Designing an antibody against an SMI1/KNR4 family protein

How does an antibody hold a surface that is both greasy and acidic? This site, on an SMI1/KNR4 family protein from Pseudomonadota, is built mostly of strands that display aromatic and aliphatic side chains among aspartates and glutamates. Covering nonpolar groups is generally favorable, but a charged or polar group that loses its water needs a new partner.

The target sequence: MDAFQFNKEVKPLLKGYSVEYSTFANGDFGELERIELEGFNKLATVEFWSEGWIGIDIYDYAGDEQVMNILLSPEEKDLVPKAFEKFLDTLNRNS

The starting antibody Fv: VH: QVQLVQSGAEVKKPGASVKVSCKASGYTFTAYYMHWVRQAPGQGLEWMGRINPKIDRSKYAPRLQDRVTMTRDTSTSTVYMELSSLRSEDTAVYYCAREETPNSIGYWGQGTTVTVSS VL: DVVMTQSPLSLPVTLGQPASISCKSSQSLVNDFGTTFLHWFQQRPGQSPRRLIYKVSTRASGVPDRFSGSGSGTDFTLKISRVEAEDVGVYYCMQATHTPYTFGQGTRLEIK

This is the structural model for those sequences.
Amino acid sequence: MDAFQFNKEVKPLLKGYSVEYSTFANGDFGELERIELEGFNKLATVEFWSEGWIGIDIYDYAGDEQVMNILLSPEEKDLVPKAFEKFLDTLNRNS
Amino acid sequence: QVQLVQSGAEVKKPGASVKVSCKASGYTFTAYYMHWVRQAPGQGLEWMGRINPKIDRSKYAPRLQDRVTMTRDTSTSTVYMELSSLRSEDTAVYYCAREETPNSIGYWGQGTTVTVSS
Amino acid sequence: DVVMTQSPLSLPVTLGQPASISCKSSQSLVNDFGTTFLHWFQQRPGQSPRRLIYKVSTRASGVPDRFSGSGSGTDFTLKISRVEAEDVGVYYCMQATHTPYTFGQGTRLEIK
Repeated sequence: MDAFQFNKEVKPLLKGYSVEYSTFANGDFGELERIELEGFNKLATVEFWSEGWIGIDIYDYAGDEQVMNILLSPEEKDLVPKAFEKFLDTLNRNS
Repeated sequence: QVQLVQSGAEVKKPGASVKVSCKASGYTFTAYYMHWVRQAPGQGLEWMGRINPKIDRSKYAPRLQDRVTMTRDTSTSTVYMELSSLRSEDTAVYYCAREETPNSIGYWGQGTTVTVSS
Repeated sequence: DVVMTQSPLSLPVTLGQPASISCKSSQSLVNDFGTTFLHWFQQRPGQSPRRLIYKVSTRASGVPDRFSGSGSGTDFTLKISRVEAEDVGVYYCMQATHTPYTFGQGTRLEIK
């Protein structure tokens, strides 16, 4: 999973979220591509690092809490499908 | 270069308030959470809370949440931490520290010494 | 609050020799998604803390490979394979799995 694949396979399954893309150089894990989604009282951040790290954070404004927080190393590729399944479930559950 | 430059040392009496500033440069200010951590003399580190400067939302350590307020000014790329009803045990060095990845603390400011004495 | 217990609190080491620091948490640091937010910091004399290790075992950028982290669940270790003079300072573990984030008491590393 990278930002291109996210746009192709994950983003179309999310309706009603505004989406913002950012790129940051010189991070600890290389270049960062960040995708921010906002809607339904949630702010979701998905981060793809050029060295293969993936971060996911979902903040829920209504409960004032972080309802999802994941940091996956390049060695944890087997966990990526389940992480994005949970990401989708969380963003679609209270829409 | 990421830089976090904090305001100067403060001396306060018990019952007063203190407001410490942390000016950020070298990155997109609103893109990263800012944490506050304090260190009493000769002691360890205590996490006080964090602020998301994009949306102006904060999470505080429960022990401090009745006395701490974190704010920001996006026009000056500055985060503030205010601690009220000061006590002698609030004497510490106060650090701002920028988050790098989810739930991790990365770059630290130089620290601000706050002394509370009668 | 999660209690983080470091041992030893004082660690005198001969230059060039290994050092090992234990960090134990009062509850599991693995979150519901399988991520363990256990981090290590170094504070040199008169300086702010700096990152050493992310997520149990990943060295931060610019940290020499003589530093390594390991562990799982509630038991974690920081190792320095060959202590150098610049390694003098206090080492903290921190958990960020549970709110509030909490630190160990610190381990003061000194050269004998």

All structures and binding outcomes here are computed predictions, and none comes from an experiment. Numbering runs sequentially along each chain and follows no antibody convention.

What happens when light-chain F33H, T58N and Y101F are made together?

Result: The variant scores far below the starting design. Originally, light-chain F33 in CDR-L1 rests against target M68, I70 and K86, and light-chain T58 in CDR-L2 against target F29 and W53, while light-chain Y101 in CDR-L3 has no stable contact. The variant cannot be placed reliably on the target. More polar side chains may suit those greasy patches poorly, but no single mutation can be blamed.

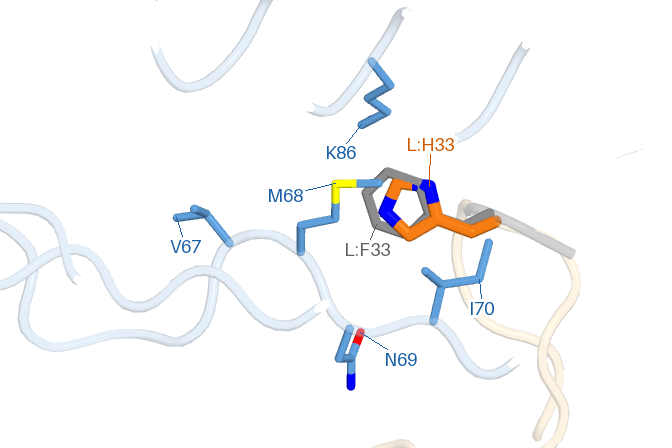
Light-chain F33H near target M68, I70 and K86, with the old side chain gray, the new one orange and target residues blue. The close-ups each come from a single predicted structure, whose polar contacts are dashed; some don't hold up in repeat predictions, and the text doesn't count them.

What about light-chain F33Y alone, which adds a hydroxyl to the ring?

Result: Predicted binding is weaker, so the starting design stays. Tyrosine keeps the ring's packing and adds a hydrogen bond to the backbone of target V67. However, hydrogen bonds from heavy-chain R57 to the target Y61 backbone and from light-chain N31 to the target N69 side chain disappear, which may outweigh the gain.

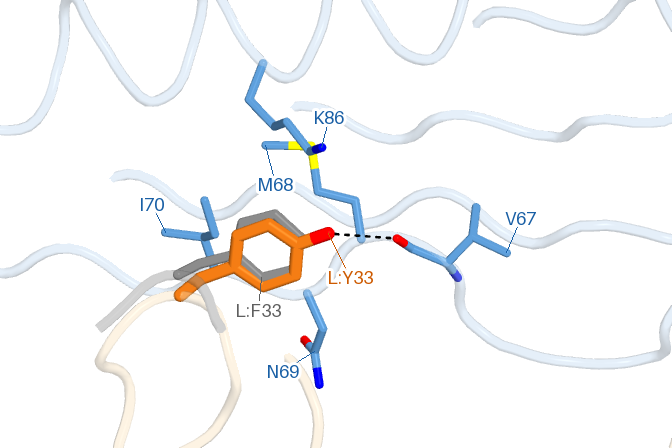
Light-chain F33Y beside target V67, M68, I70 and K86.

Does one methyl group in CDR-H3, from heavy-chain G106A, matter?

Result: The variant is superior by the score and becomes the best design so far. Neither residue touches the target steadily, and light-chain S61 loses contact with target D28, so the contacts offer no explanation. Alanine might restrict the loop's flexibility.

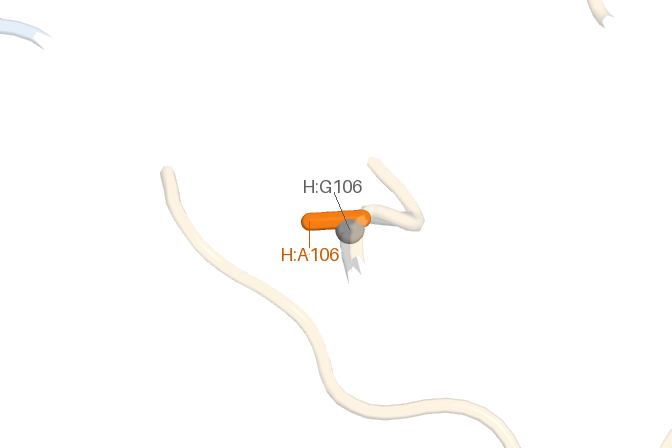
Heavy-chain G106A, with no target residue close enough to be drawn.

With that alanine in place, how does light-chain F33Y fare?

Result: It scores far below the best design so far and is dropped. The bond to the target V67 backbone forms again and light-chain T35 reaches target I70, while heavy-chain R57 loses its hydrogen bond to target Y59. These modest changes hardly account for so large a fall.

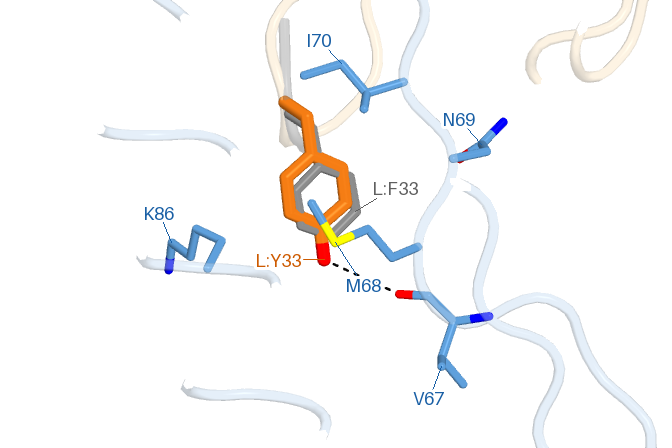
Light-chain F33Y with target V67 through I70 and K86.

Suppose light-chain F33Y comes with light-chain T35I and heavy-chain Y107F?

Result: Predicted binding is much weaker, and no dependable arrangement of the complex emerges. Beforehand, light-chain T35 in CDR-L1 hydrogen-bonds to the backbone of target L71, and heavy-chain Y107 in CDR-H3 grazes target D28. Both replacements remove a hydroxyl, a possible cost, though the tyrosine mutation already scores poorly alone.

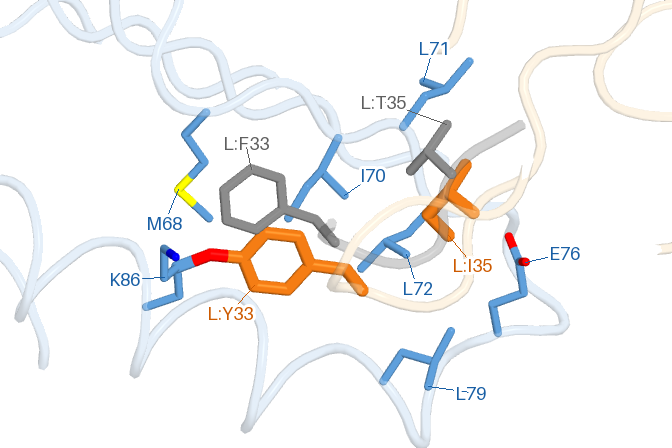
Light-chain F33Y and T35I near target M68, I70, L71 and K86.

What does heavy-chain T101L, a longer and nonpolar side chain in CDR-H3, do?

Result: Predicted binding is stronger, and the mutation is carried forward. Threonine lies against target F29, W49 and L71; leucine keeps these and also reaches W53. Its neighbors join in, heavy-chain E100 meeting target F29 and heavy-chain P102 meeting target W49 and L71. Fuller coverage of this aromatic patch probably outweighs the packing that heavy-chain I55 loses against target L43, Y59 and Y61.

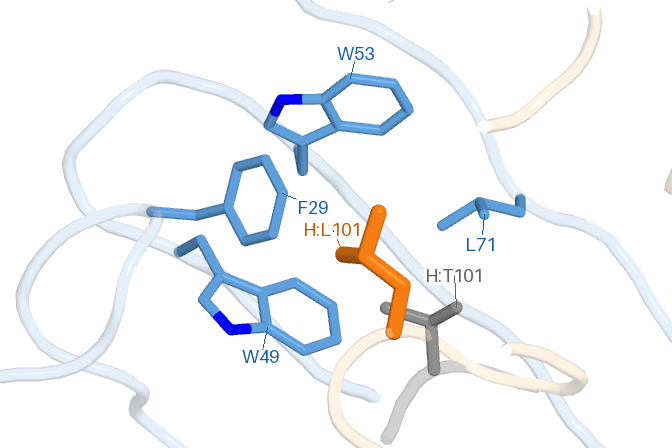
Heavy-chain T101L among target F29, W49, W53 and L71.

How does the leucine-bearing design respond to light-chain F33Y?

Result: The score is about unchanged, and phenylalanine stays. Tyrosine gains the hydrogen bond to the target V67 backbone but gives up contact with target I70, plausibly an even trade.

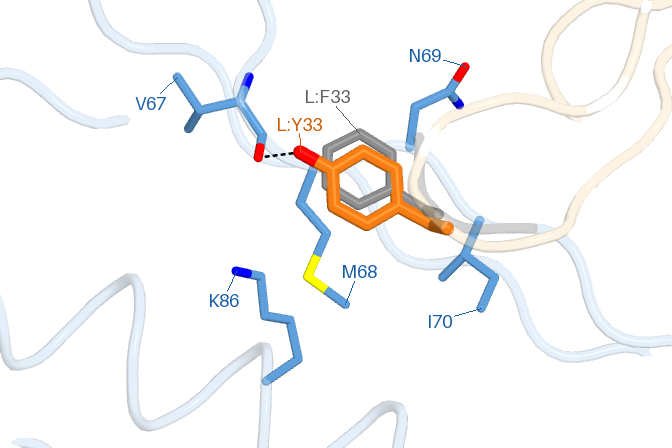
Light-chain F33Y alongside target V67, M68, N69, I70 and K86.

And if heavy-chain P102I accompanies light-chain F33Y?

Result: The pair is far inferior by the score. In CDR-H3, proline sits against target W49 and L71, whereas isoleucine meets target E47, G55, I56 and D57, and the antibody shifts on the site. Light-chain Y33 touches target M68, I70 and K86 but lacks phenylalanine's contacts with V67 and N69. The shift may be what costs this variant.

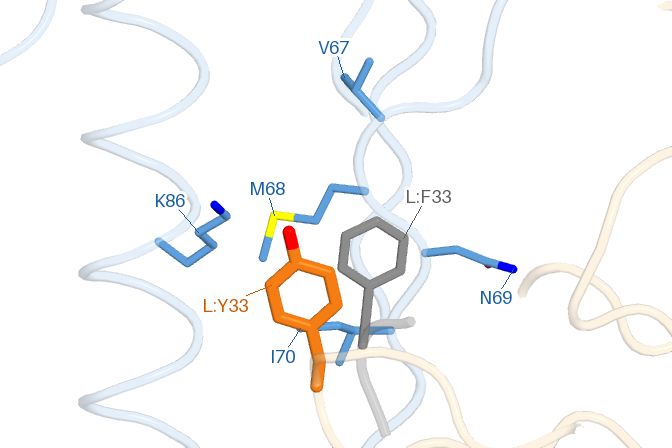
Light-chain F33Y near target M68, I70 and K86.

What if the partner for light-chain F33Y is heavy-chain S58T?

Result: The variant scores about level with the best design so far, and neither mutation is kept. Heavy-chain position 58, in CDR-H2, has no lasting target contact with either side chain. The tyrosine bonds to the target V67 backbone while losing target I70 and K86.

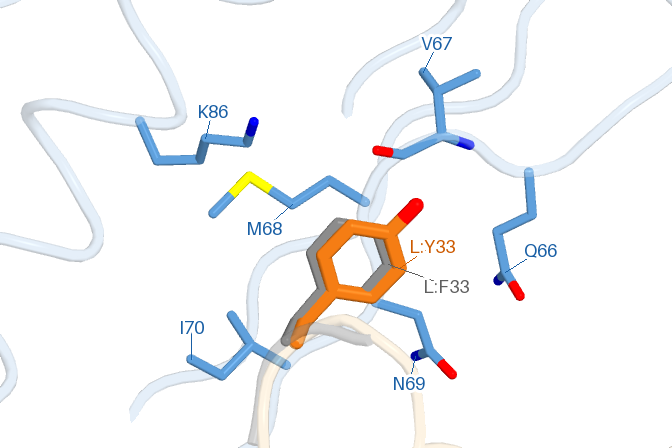
Light-chain F33Y with target Q66 through I70 and K86.

How does heavy-chain L101P compare with the leucine it replaces?

Result: It scores below, so leucine remains. Proline, like the original threonine, touches target F29, W49 and L71 but misses W53, and its loop neighbors lose some packing. Heavy-chain I55 recovers its contacts without rescuing the score. Taken together, the three residues tried here suggest that reaching target W53 matters.

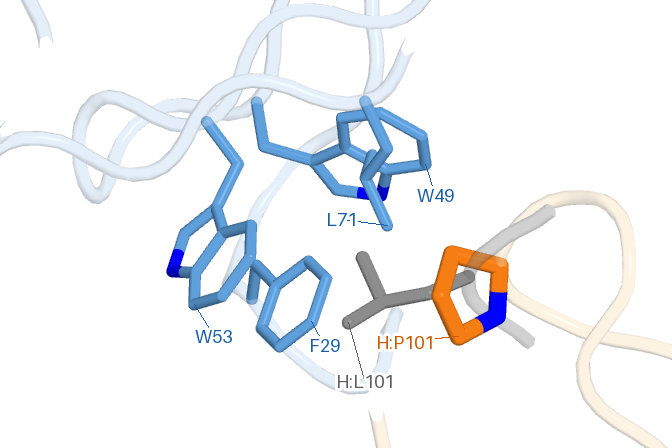
Heavy-chain L101P among target F29, W49, W53 and L71.

What comes of combining heavy-chain P102I with light-chain F33Y and Y101F?

Result: Predicted binding is far weaker. Isoleucine again trades target W49 and L71 for E47 and G55 through D57, and the antibody moves. Light-chain Y33 bonds to the target V67 backbone, and light-chain position 101 still lacks a steady contact. Some packing is gained elsewhere, but the salt bridge from light-chain R51 to target D28 breaks, which may contribute.

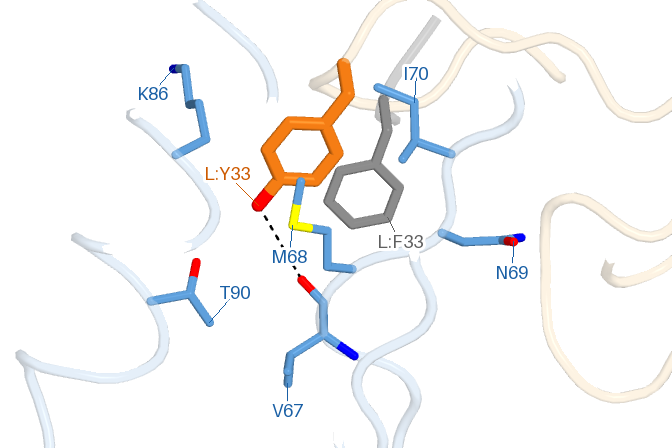
Light-chain F33Y near target V67, M68, I70, K86 and T90.

Turning to CDR-H1, what do heavy-chain A31G and Y32W do, together with light-chain L38F in CDR-L1?

Result: This variant scores above the best design so far and replaces it. Glycine gives up alanine's contact with target F24 but keeps the backbone hydrogen bond to target R34. Where tyrosine only brushes the surface, the broader tryptophan settles against target F24 and L32. Light-chain position 38 has no stable contact before or after. Heavy-chain R57 also gains a hydrogen bond to target Y59 and a salt bridge with target D64. The tryptophan is a plausible contributor, but its effect is not isolated.

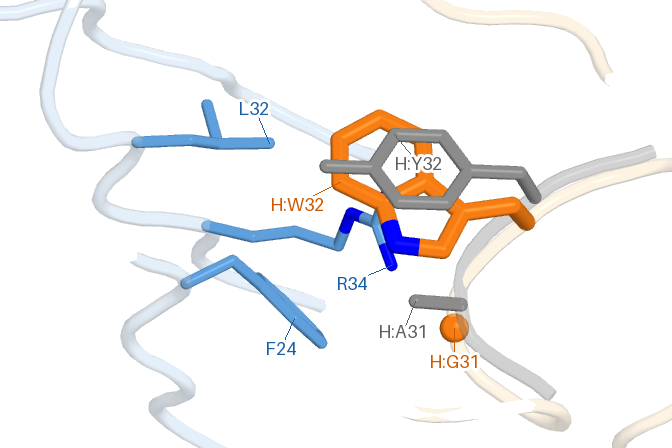
Heavy-chain Y32W and A31G beside target F24, L32 and R34.

Does removing a methyl group through light-chain T35S change anything?

Result: Predicted binding is much the same, and threonine is retained. Serine loses the packing against target L71 but preserves the hydrogen bond to its backbone, suggesting that the hydroxyl matters more than the methyl.

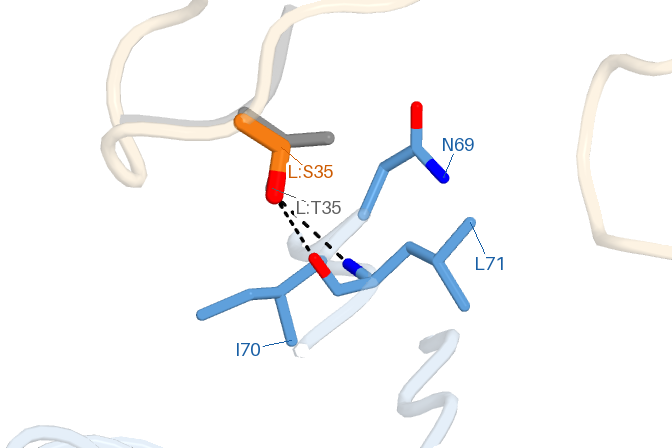
Light-chain T35S beside target N69, I70 and L71.

What about shortening a polar side chain in CDR-H3 with heavy-chain N103S?

Result: The score hardly moves, so asparagine stays. Either residue only skims target N69, which may explain the tolerance. Heavy-chain I55 regains target L43, Y59 and Y61, with no evident net benefit.

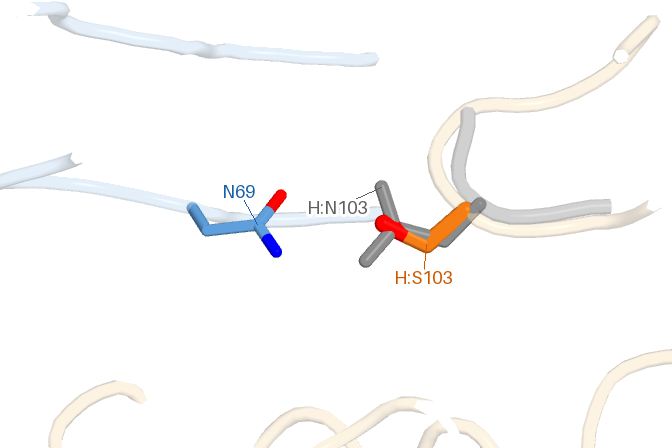
Heavy-chain N103S near target N69.

How does this acidic site receive heavy-chain K54Y and E100R?

Result: The variant is far inferior by the score, and its position on the target is uncertain. Heavy-chain E100 lies near the like charge of target D28, so arginine could seem a natural fit. Yet that glutamate also bonds to the D28 backbone and rests against target D28 and F29. Meanwhile, tyrosine cannot replace the salt bridges from heavy-chain K54 in CDR-H2 to target E20 and E36. Either mutation, or both, could be responsible.

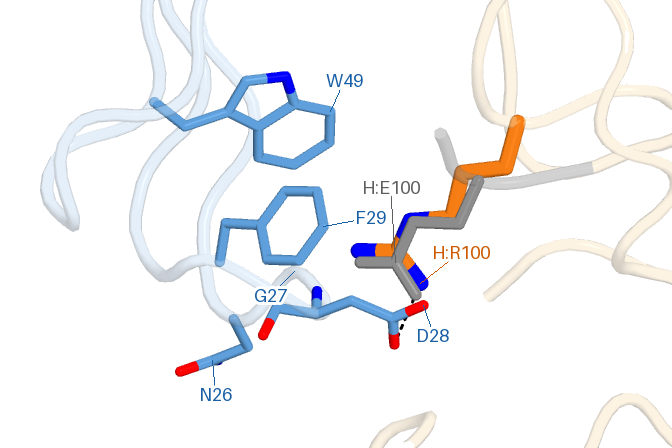
Heavy-chain E100R near target D28, F29 and W49.

What follows from heavy-chain P102W and N103D with light-chain T58R?

Result: Predicted binding is much weaker, with no trustworthy model of the complex. A bulky tryptophan replaces the proline lying against target W49 and L71, aspartate brings negative charge toward an acidic face, and arginine replaces the threonine touching target W53. Crowding and misplaced charge are both possible, but cannot be separated.

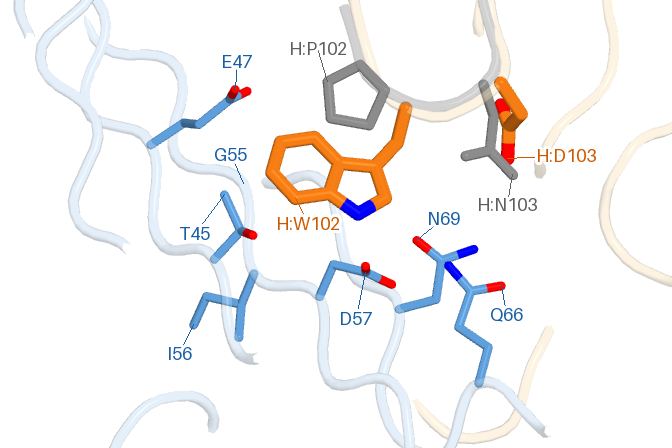
Heavy-chain P102W and N103D near target E47, G55, D57, Q66 and N69.

How do heavy-chain P102I and light-chain F33Y fare on the present best design?

Result: The variant is superior by the score, and both mutations are kept. Isoleucine exchanges proline's contacts for target G55 and I56, this time without meeting the acidic E47 and D57 or displacing the antibody. Tyrosine bonds to the target V67 backbone and lies against M68, I70 and K86. Heavy-chain W32 now reaches target W49, and heavy-chain R50 hydrogen-bonds to target Q66. The same pair scores far lower than its parent before heavy-chain A31G and Y32W and light-chain L38F are present, so that background appears to accommodate it, perhaps because tryptophan covers the W49 surface that proline leaves.

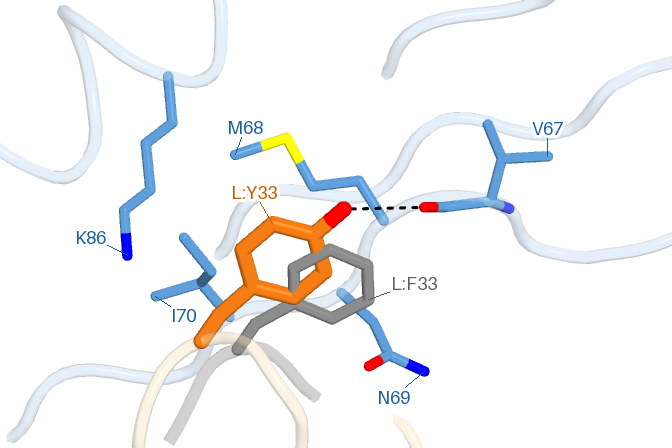
Light-chain F33Y beside target V67, M68, I70 and K86.

This variant is the best overall, scoring far above the start with a confidently predicted interface. It carries heavy-chain A31G, Y32W, T101L, P102I and G106A, and light-chain F33Y and L38F.

Its sequence: VH: QVQLVQSGAEVKKPGASVKVSCKASGYTFTGWYMHWVRQAPGQGLEWMGRINPKIDRSKYAPRLQDRVTMTRDTSTSTVYMELSSLRSEDTAVYYCAREELINSIAYWGQGTTVTVSS VL: DVVMTQSPLSLPVTLGQPASISCKSSQSLVNDYGTTFFHWFQQRPGQSPRRLIYKVSTRASGVPDRFSGSGSGTDFTLKISRVEAEDVGVYYCMQATHTPYTFGQGTRLEIK

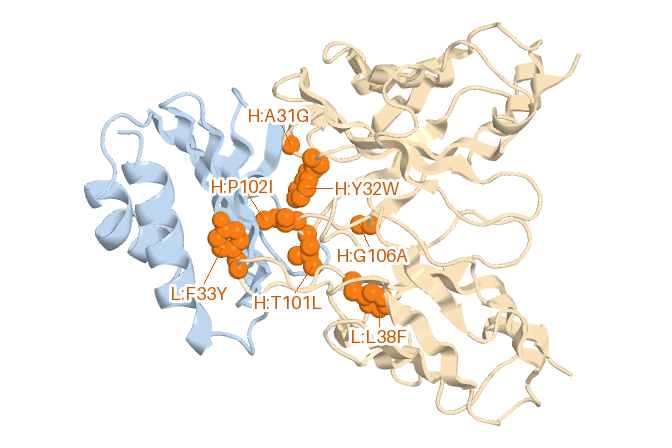
The whole final complex, with the target pale blue, the antibody pale orange and side chains that differ from the start as orange spheres.

What, then, does this target want from a binder? The predictions favor nonpolar coverage of its aromatic patch, most clearly by a leucine at heavy-chain 101 spanning target F29, W49, W53 and L71. They also favor alanine over glycine at heavy-chain 106, despite its lack of steady contact. Tryptophan at heavy-chain 32 beside glycine at 31, isoleucine at heavy-chain 102 and tyrosine at light-chain 33 are supported only in combination.

Around that core, the favored design supplies polar partners. Light-chain N31, Y33 and T35 hydrogen-bond to the target backbone at V67, N69 and L71, with serine an apparent substitute for the threonine. Heavy-chain K54 pairs with target E20 and E36, light-chain R51 with target D28, and light-chain K55 with target E76.

The predictions disfavor proline at heavy-chain 101, and combinations that remove salt bridges, put polar or charged groups against the greasy patches, or shift the antibody on the site. They also caution against judging a mutation by one new hydrogen bond or in one background, since the same changes can lower the score of one design and raise that of another.